# Antibody replacements against a Mut7-C RNAse domain-containing protein

Target, a Mut7-C RNAse domain-containing protein: MSSKVPKFLVDSMAGKLARRLRMLGFDAEYERTGNIQRLIARAKDEDRIILTRNLRFKKVHIPKGVRVVFLRSELTPIQVRQVIDEFGLREHIRPFTRCVECNEPLVEIKDKEEVRGKVPFYVFQTHEEFSMCPKCRRIYWKGTHVEAMRDMLSRILGMEIEGNEET

Starting antibody Fv, numbered sequentially along each chain: VH: EVQLVESGPSLVKPSQTLSLTCSVTGDSIDSVYQNWIRKFPGNKLEFMGYIDLNGETTYKPSLKSRISITRDTSKNQYFLQLNSVTAEDTATYYCARPDDKSDGEDNALDYWGQGTSVTVSS VL: DIQMTQTTSSLSASLGDGITISCRASQDIALELNWYQQKPDGTVKLLIYYAITLASGVPSRFSGSGSGTDYSLTISNLEQEDIATYFCQQDLTSTYTFGGGTKLEIK

Backbone model:
Amino acid sequence: MSSKVPKFLVDSMAGKLARRLRMLGFDAEYERTGNIQRLIARAKDEDRIILTRNLRFKKVHIPKGVRVVFLRSELTPIQVRQVIDEFGLREHIRPFTRCVECNEPLVEIKDKEEVRGKVPFYVFQTHEEFSMCPKCRRIYWKGTHVEAMRDMLSRILGMEIEGNEET
Amino acid sequence: EVQLVESGPSLVKPSQTLSLTCSVTGDSIDSVYQNWIRKFPGNKLEFMGYIDLNGETTYKPSLKSRISITRDTSKNQYFLQLNSVTAEDTATYYCARPDDKSDGEDNALDYWGQGTSVTVSS
Amino acid sequence: DIQMTQTTSSLSASLGDGITISCRASQDIALELNWYQQKPDGTVKLLIYYAITLASGVPSRFSGSGSGTDYSLTISNLEQEDIATYFCQQDLTSTYTFGGGTKLEIK
């Protein structure tokens, strides 16, 4: 029996949360509209857990198989902690393995020549490992932002994050 | 390309209402938050408030009693009213907004108008 | 309100130099910080969002760093076009606040 990492659907009242969950490696979609029935239908169709601050969800029928989680804070870092803790996700955090813009898993670039002219020349010369979003083709590389994210996670989650992980 | 243009009076008398318009081209104003920022003499920037994609407003608390932000989505314009102005309201006023990203909301202000200078003086 | 402090109000540097501009928040803002450039003609440009992420179209000689309460903007290999005032801004809360700005001059 395997434990599945949930997929999320974030509504318009928690817009930054989707991007922050993606930065941690989680599958999170964002629905701009406030239409509750559209959110419920999408969550059912895509097998996603709704993350919301919209209390009107308590006044409507929630179909079997759809889960709604109410975010207790308007502050994004606290929302991240709530989601990580509520779903037991601490051992599943994989920073910068998913495109923050497209929500797609990143693909490792095996041949460094594929990024020539697509990143700053200094970055090309000083880095050997690159990843790419298969949808928008944005290129990612290991840098100081991975360290800043790990430090932020340590502060928010009260845990040590491995500092020399290869990604 | 998204562009924002502020318009309105350059001179307002004390105790009057300052009224400014932000005209937006290249994207709809109901797709992201629309903000008003001002810059005082001496280079200090101050967030004044925003109107969100649902038409709900959030204001800096110190301005709440005299500020109003509204919009007209059919004209793709949004507006600032600041009541009971004093010389301390002399500033350059900017409208600003995030990029319209399809996934997730980011509140960083990608686009700014060029600003309109307003002097409050007798 | 979260206070944002840029203790250095003015910097002078030579073309080709590197500089670092500091910004301190009155509380932990968890990377919810942006950097803006305002040119002498008044135009404003987003440089960095989420403390560390380079905005689209911004040269890679700009970079952001920091965590918790202490953040920095680094500009390497200074060019004439970098003459500007640089502002940090927190967006952790819905009532954004800005630092006092750091004016960069090229000597």
């Amino acid at each position: 029996m395997s434990s599945k990492v949930p997929k999320f659907l974030v509504d318009s009242m928690a817009g930054k949360l989707a991007r922050r969950l993606r930065m941690l490696g989680f599958d999170a979609e964002y629905e701009r509209t406030g239409n509750i029935q559209r959110l419920i239908a999408r969550a059912k169709d895509e097998d996603r857990i709704i993350l919301t601050r919209n209390l009107r969800f308590k006044k409507v029928h929630i179909p079997k198989g759809v889960r709604v989680v109410f975010l207790r804070s308007e502050l994004t870092p606290i929302q991240v902690r709530q989601v990580i803790d509520e779903f037991g996700l601490r051992e599943h955090i994989r920073p910068f393995t998913r495109c923050v813009e497209c929500n797609e898993p990143l693909v490792e670039i095996k041949d460094k020549e594929e990024v020539r002219g697509k990143v700053p020349f200094y970055v090309f010369q000083t880095h050997e490992e690159f990843s790419m979003c298969p949808k928008c083709r944005r290129i990612y590389w290991k840098g100081t932002h991975v360290e800043a994210m790990r430090d932020m996670l340590s502060r928010i989650l009260g845990m040590e994050i491995e500092g020399n992980e290869e990604t | 390309e998204v562009q924002l243009v502020e318009s309105g009076p350059s001179l307002v008398k004390p105790s009057q209402t300052l009224s400014l318009t932000c005209s937006v081209t290249g994207d709809s104003i109901d797709s992201v938050y629309q903000n008003w920022i001002r810059k005082f003499p001496g280079n200090k920037l101050e967030f004044m408030g925003y109107i969100d994609l649902n038409g709900e407003t959030t204001y800096k608390p110190s301005l709440k009693s005299r500020i109003s932000i509204t919009r007209d989505t059919s004209k793709n314009q949004y507006f600032l009213q600041l009541n009971s102005v004093t010389a301390e309201d002399t500033a350059t006023y900017y409208c600003a907004r995030p990029d319209d990203k399809s996934d997730g909301e980011d509140n960083a202000l990608d686009y700014w108008g060029q600003g309109t200078s307003v002097t409050v003086s007798s | 309100d979260i206070q944002m402090t840029q203790t250095t109000s003015s910097l002078s540097a030579s073309l080709g130099d590197g500089i670092t501009i500091s910004c301190r928040a009155s509380q932990d803002i968890a990377l919810e910080l942006n950097w803006y450039q305002q040119k002498p003609d008044g135009t404003v440009k987003l440089l960095i969002y989420y403390a560390i992420t380079l905005a689209s179209g911004v040269p890679s000689r700009f970079s952001g760093s920091g965590s918790g309460t202490d953040y920095s903007l680094t500009i390497s290999n200074l060019e004439q076009e970098d003459i500007a005032t640089y502002f940090c801004q927190q967006d952790l809360t819905s009532t954004y606040t800005f630092g006092g700005g750091t004016k960069l001059e090229i000597k």

All structures and changes in binding described here were computed, not measured.

## Light Glu32→Leu and Tyr49→Glu

With light Glu32→Leu and Tyr49→Glu, predicted affinity fell sharply. Light Glu32 had formed salt bridges with target Lys16 and Arg20, while light Tyr49 only grazed target Arg19, Glu101 and Arg138. The variant could not be placed reliably on the target, so its contacts were unknown. Leucine cannot pair with a positive charge, a plausible cause, though either replacement could have contributed. The starting sequence remained the working design.

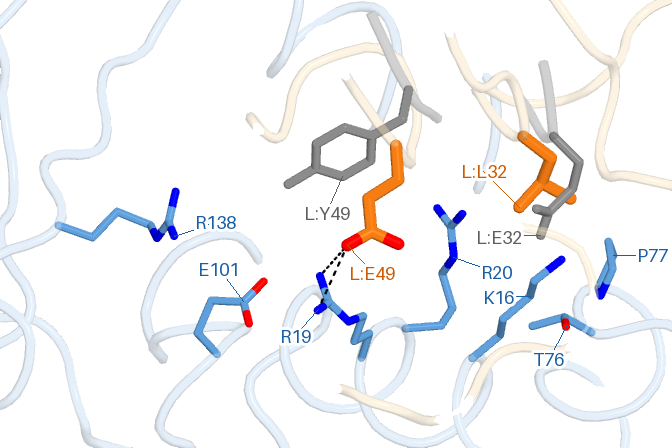
Light Glu32→Leu and Tyr49→Glu, with old side chains gray, new ones orange, and target residues including Lys16, Arg19 and Arg20 blue. Here and below, any dashes link polar atoms that lie close in one sampled model; the text counts only contacts that most of the models share.

## Light Asp28→Gln, Glu32→Gln and Tyr50→Leu

The variant carrying light Asp28→Gln, Glu32→Gln and Tyr50→Leu badly underperformed in silico and was dropped. Previously, light Asp28 had paired with target Arg155, light Glu32 had paired with target Lys16 and Arg20, and light Tyr50 had rested against target Arg20 and Met23. No trustworthy complex emerged. Glutamine can hydrogen-bond but lacks the negative charge, so lost salt bridges may have mattered, as may the missing ring.

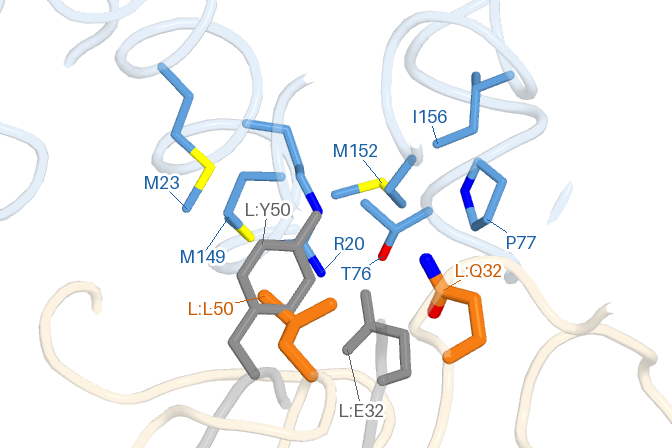
Light Tyr50→Leu and Glu32→Gln, shown with target Arg20, Met23, Thr76 and Met149.

## Heavy Glu56→Asp and light Ile52→His

Heavy Glu56→Asp with light Ile52→His was predicted to bind more tightly, and both entered the working design. Heavy Glu56 had lacked a steady partner, whereas the shorter aspartate formed a salt bridge with target Arg56. Light Ile52 had touched target His145 and Ala148, and histidine kept only the His145 contact.

Among the changes elsewhere, light Ser94 gained a hydrogen bond to target Glu74, and light Ala30 left target Pro77. The new salt bridge was an appealing explanation, but the aspartate was never tested alone.

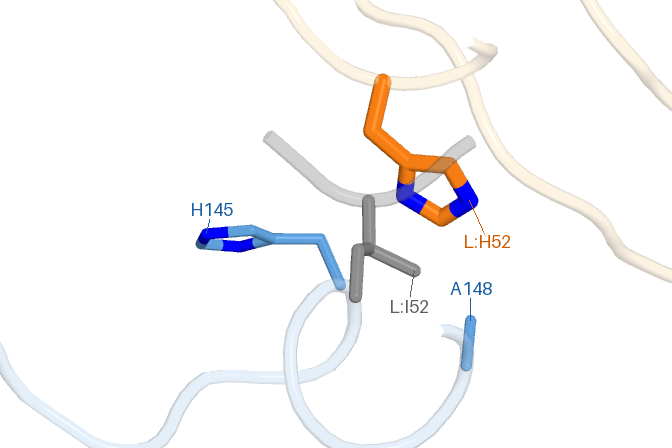
Light Ile52→His beside target His145 and Ala148.

## Light Asp28→Ser and Tyr50→Asn

Light Asp28→Ser and Tyr50→Asn together were predicted to be very harmful and were not kept. In the working design, light Asp28 paired with target Arg155, while light Tyr50 hydrogen-bonded to target Arg20 and lay against that residue, Met23 and Met149. The variant's binding geometry was uncertain. Small, neutral, polar side chains probably replaced neither the charge nor the broad aromatic surface.

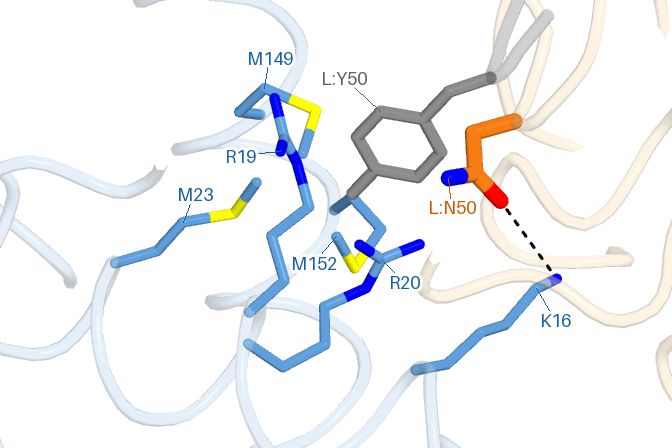
Light Tyr50→Asn, with target residues including Arg20, Met23 and Met149.

## Heavy Asn54→Leu and light His52→Phe

Predicted affinity rose with heavy Asn54→Leu and light His52→Phe, and both were carried forward. Heavy Asn54 had only skimmed target Met13, Gly34 and Arg56, but leucine settled against them. Light Phe52 kept the contact with target His145 and extended to Ala148 and Met149.

Both replacements put nonpolar surface beside a target methionine, which likely improved packing. Heavy Glu105 and Asp106 also gained salt bridges to target Arg20 and Arg32, respectively, so the benefit may have been spread across the interface.

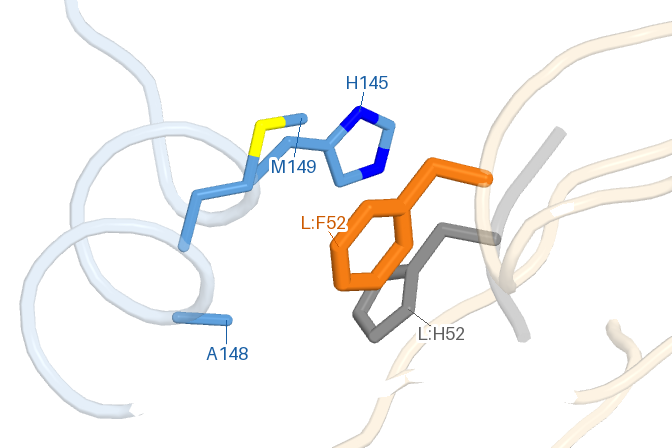
Light His52→Phe beside target His145, Ala148 and Met149.

## Heavy Asp103→Gln and light Asp91→Gln

The combination of heavy Asp103→Gln and light Asp91→Gln was predicted to bind far more weakly and was discarded. Heavy Asp103 had paired with target Arg19, though close to the like charge of target Glu101. Light Asp91 had held target Lys16 through a salt bridge and a backbone hydrogen bond. The variant had no dependable placement, but removing acids opposite these basic residues offered a reasonable explanation.

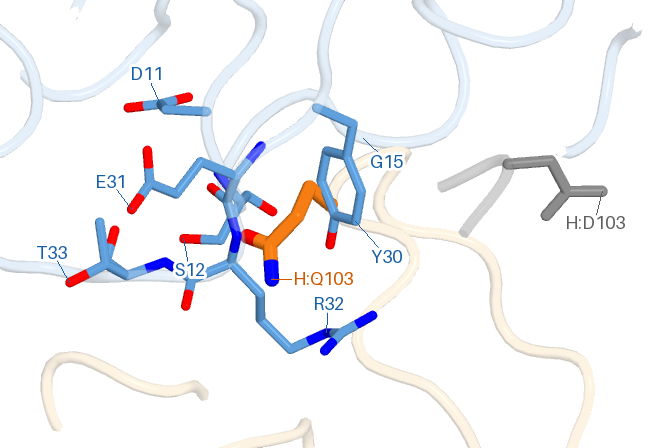
Heavy Asp103→Gln, with the variant laid onto the earlier design's pose and target Gly15, Tyr30 and Arg32 among the residues drawn.

## Heavy Ser31→Tyr, light Tyr49→Trp and light Leu92→Tyr

Heavy Ser31→Tyr, light Tyr49→Trp and light Leu92→Tyr underperformed in silico as a group, leaving the working design unchanged. Heavy Tyr31 and light Trp49 turned glancing contacts with target Arg32 and Arg19, respectively, into closer packing. Light Tyr92 reached target Leu75 as well as Pro77, which leucine already touched.

However, heavy Asp106 lost its salt bridge to target Arg32. Extra bulk around the arginines may have cost more in charge pairing than it returned in packing.

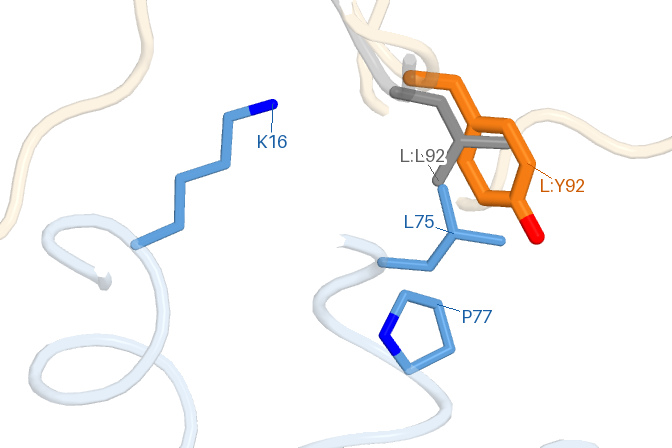
Light Leu92→Tyr with target Lys16, Leu75 and Pro77.

## Heavy Leu53→Thr and light Phe52→Asp

Predicted affinity fell steeply after heavy Leu53→Thr and light Phe52→Asp, so neither was retained. Heavy Leu53 had leaned on target Ser12 and Arg32, and light Phe52 had covered target His145, Ala148 and Met149. The new complex was too uncertain to interpret. Both replacements removed nonpolar surface, and aspartate would probably be costly to bury against alanine and methionine.

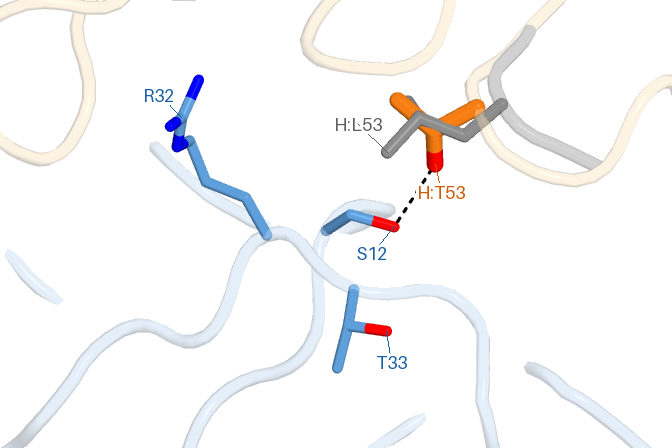
Heavy Leu53→Thr with target Ser12, Arg32 and Thr33.

## Light Leu31→Val and Glu32→Leu

Light Leu31→Val with Glu32→Leu was predicted to be strongly harmful and was set aside. Light Leu31 had spanned target Ala148, Met149 and Met152, while the shorter valine reached only Met152. Light Leu32 also lay against target Met152, giving up glutamate's salt bridges to target Lys16 and Arg20.

The antibody shifted on the target, exchanging several heavy-chain contacts for others. This suggested that the original light-chain pair helped fix its orientation.

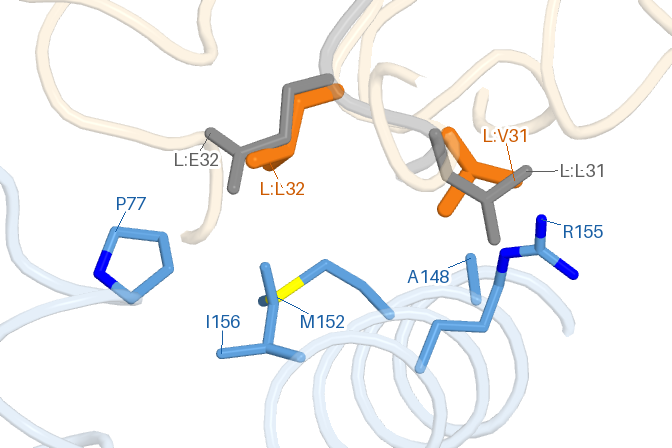
Light Leu31→Val and Glu32→Leu, with the old binder laid onto the new pose near target Pro77, Ala148 and Met152.

## Heavy Asp103→Gly and light Ala30→Phe

Heavy Asp103→Gly and light Ala30→Phe left predicted affinity about level and were not adopted. Light Ala30 had touched only target Met152. Phenylalanine added target Pro77 and Ile156, plus a backbone hydrogen bond to target Arg20.

Heavy Gly103 made no steady contact, losing both the salt bridge to target Arg19 and the possible repulsion from target Glu101. Nearby, heavy Glu105 lost its bridge to target Arg20. Gains and losses may have cancelled.

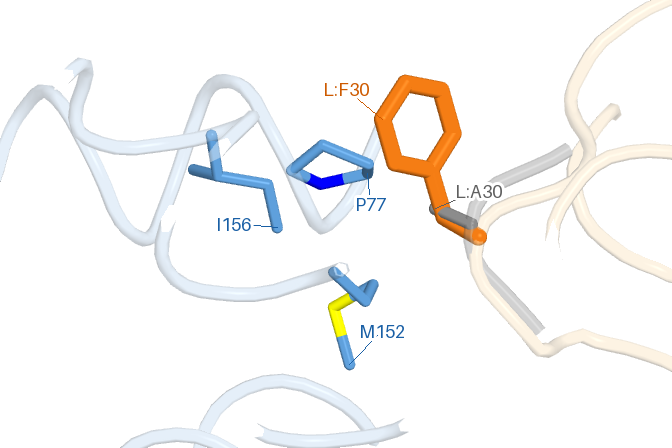
Light Ala30→Phe beside target Pro77, Met152 and Ile156.

## Heavy Ser31→Asn, light Ala30→Phe and light Leu92→Tyr

With heavy Ser31→Asn, light Ala30→Phe and light Leu92→Tyr, the variant outperformed the working design in silico and replaced it. Heavy Asn31 made a backbone hydrogen bond to target Arg32, which serine had merely brushed. Light Phe30 again spread from target Met152 to Pro77 and Ile156, and light Tyr92 added target Leu75. Light Glu32 gained a hydrogen bond to target Thr76, although light Leu31 lost touch with target Ala148.

Both rings had appeared earlier without a net gain. Their earlier companions may have masked a benefit, but no variant separated the rings' effects from that of the asparagine.

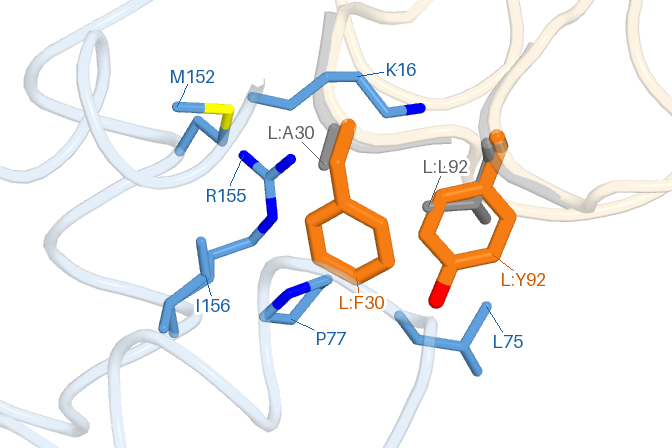
Light Ala30→Phe and Leu92→Tyr, with target residues including Leu75, Pro77, Met152 and Ile156.

## Light Glu32→Asn and Phe52→Asn

Light Glu32→Asn plus Phe52→Asn was predicted to bind much more weakly and was rejected. Light Asn32 still touched and hydrogen-bonded to target Lys16, but lacked glutamate's salt bridges and its bond to target Thr76. Light Asn52 retained target His145 while losing Ala148 and Met149. Asparagine apparently supplied too little charge at one site, too little nonpolar surface at the other, or both.

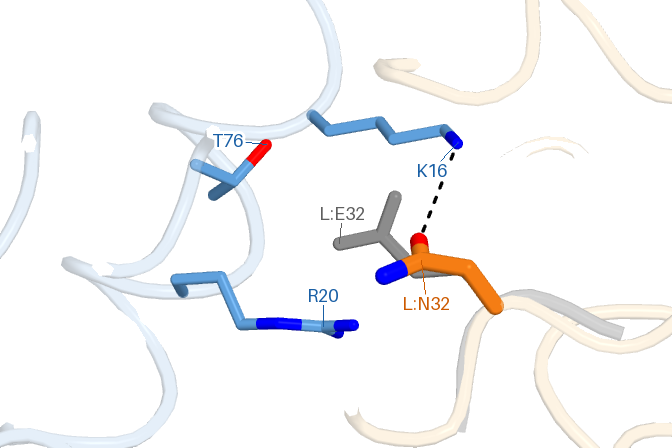
Light Glu32→Asn with target Lys16, Arg20 and Thr76.

## Heavy Asp103→Thr and light Tyr50→Phe

Heavy Asp103→Thr and light Tyr50→Phe were predicted to be harmless but no real help, so the working design stood. Heavy Thr103 gave up the salt bridge to target Arg19 and only grazed that residue and Glu101. Light Phe50 kept target Arg20 and Met23, exchanging Arg19 for Met149 and Met152.

The ring at light position 50 thus seemed more important than its hydroxyl. Heavy Asp103 again looked dispensable, casting suspicion on light Asp91→Gln in the earlier double replacement.

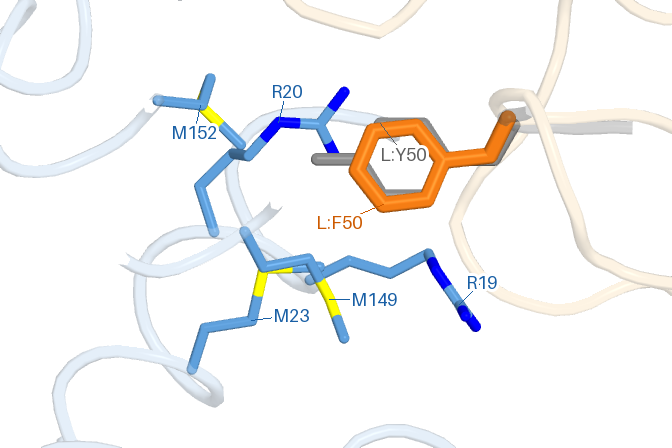
Light Tyr50→Phe with target Arg19, Arg20, Met23, Met149 and Met152.

## Light Leu31→Ile and Phe52→Tyr

Predicted affinity hardly moved with light Leu31→Ile and Phe52→Tyr, and neither was taken up. Isoleucine preserved leucine's contacts with target Met149 and Met152. Tyrosine kept target His145 and Met149 but not Ala148. Similar size and shape probably preserved enough of the packing.

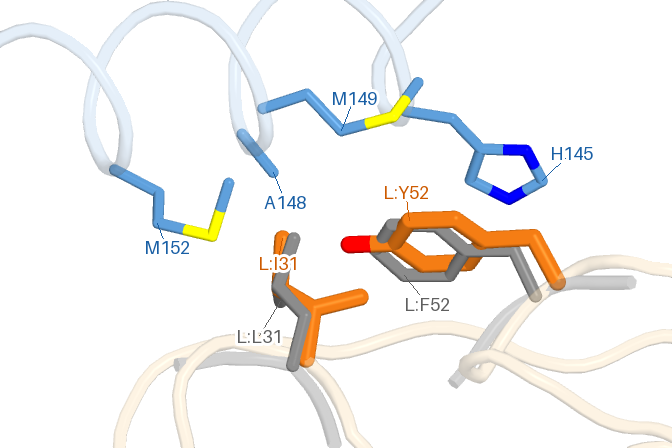
Light Phe52→Tyr and Leu31→Ile with target His145, Ala148, Met149 and Met152.

## The final design

The best design combined heavy Ser31→Asn, Asn54→Leu and Glu56→Asp with light Ala30→Phe, Ile52→Phe and Leu92→Tyr. It was predicted to bind far more tightly than the start, with a confidently modelled interface.

Final sequence: VH: EVQLVESGPSLVKPSQTLSLTCSVTGDSIDNVYQNWIRKFPGNKLEFMGYIDLLGDTTYKPSLKSRISITRDTSKNQYFLQLNSVTAEDTATYYCARPDDKSDGEDNALDYWGQGTSVTVSS VL: DIQMTQTTSSLSASLGDGITISCRASQDIFLELNWYQQKPDGTVKLLIYYAFTLASGVPSRFSGSGSGTDYSLTISNLEQEDIATYFCQQDYTSTYTFGGGTKLEIK

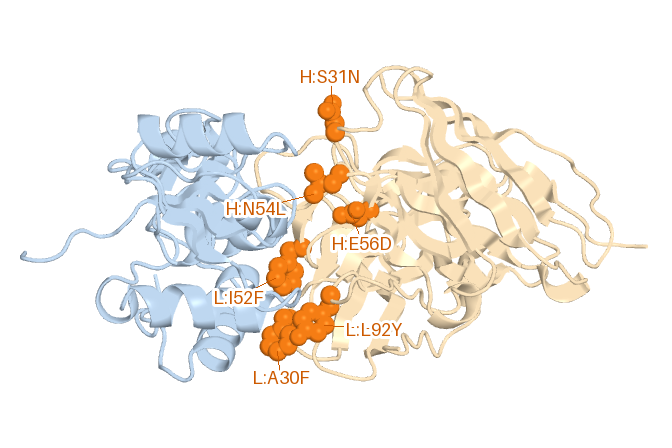
The whole final complex, with the target pale blue, the binder pale orange and side chains that differ from the start as orange spheres.

## What this target wants from a binder

The predictions favored acids facing the target's basic residues, especially light Glu32 against target Lys16 and Arg20. Light Asp91, light Asp28 and heavy Asp56 served target Lys16, Arg155 and Arg56, respectively. Heavy Asp103, near an acidic target residue, appeared replaceable.

Around those charges, the predictions favored substantial nonpolar surfaces. These were aromatic rings at light positions 30 and 92 near target Pro77, phenylalanine or tyrosine at light 50 and 52, leucine or isoleucine at light 31, and leucines at heavy 53 and 54.

Because replacements always came in groups, each preference remained an inference. The patterns to avoid were neutralizing the light-chain acids, swapping packing residues for small polar or charged ones, and possibly crowding target Arg19 and Arg32 with larger rings.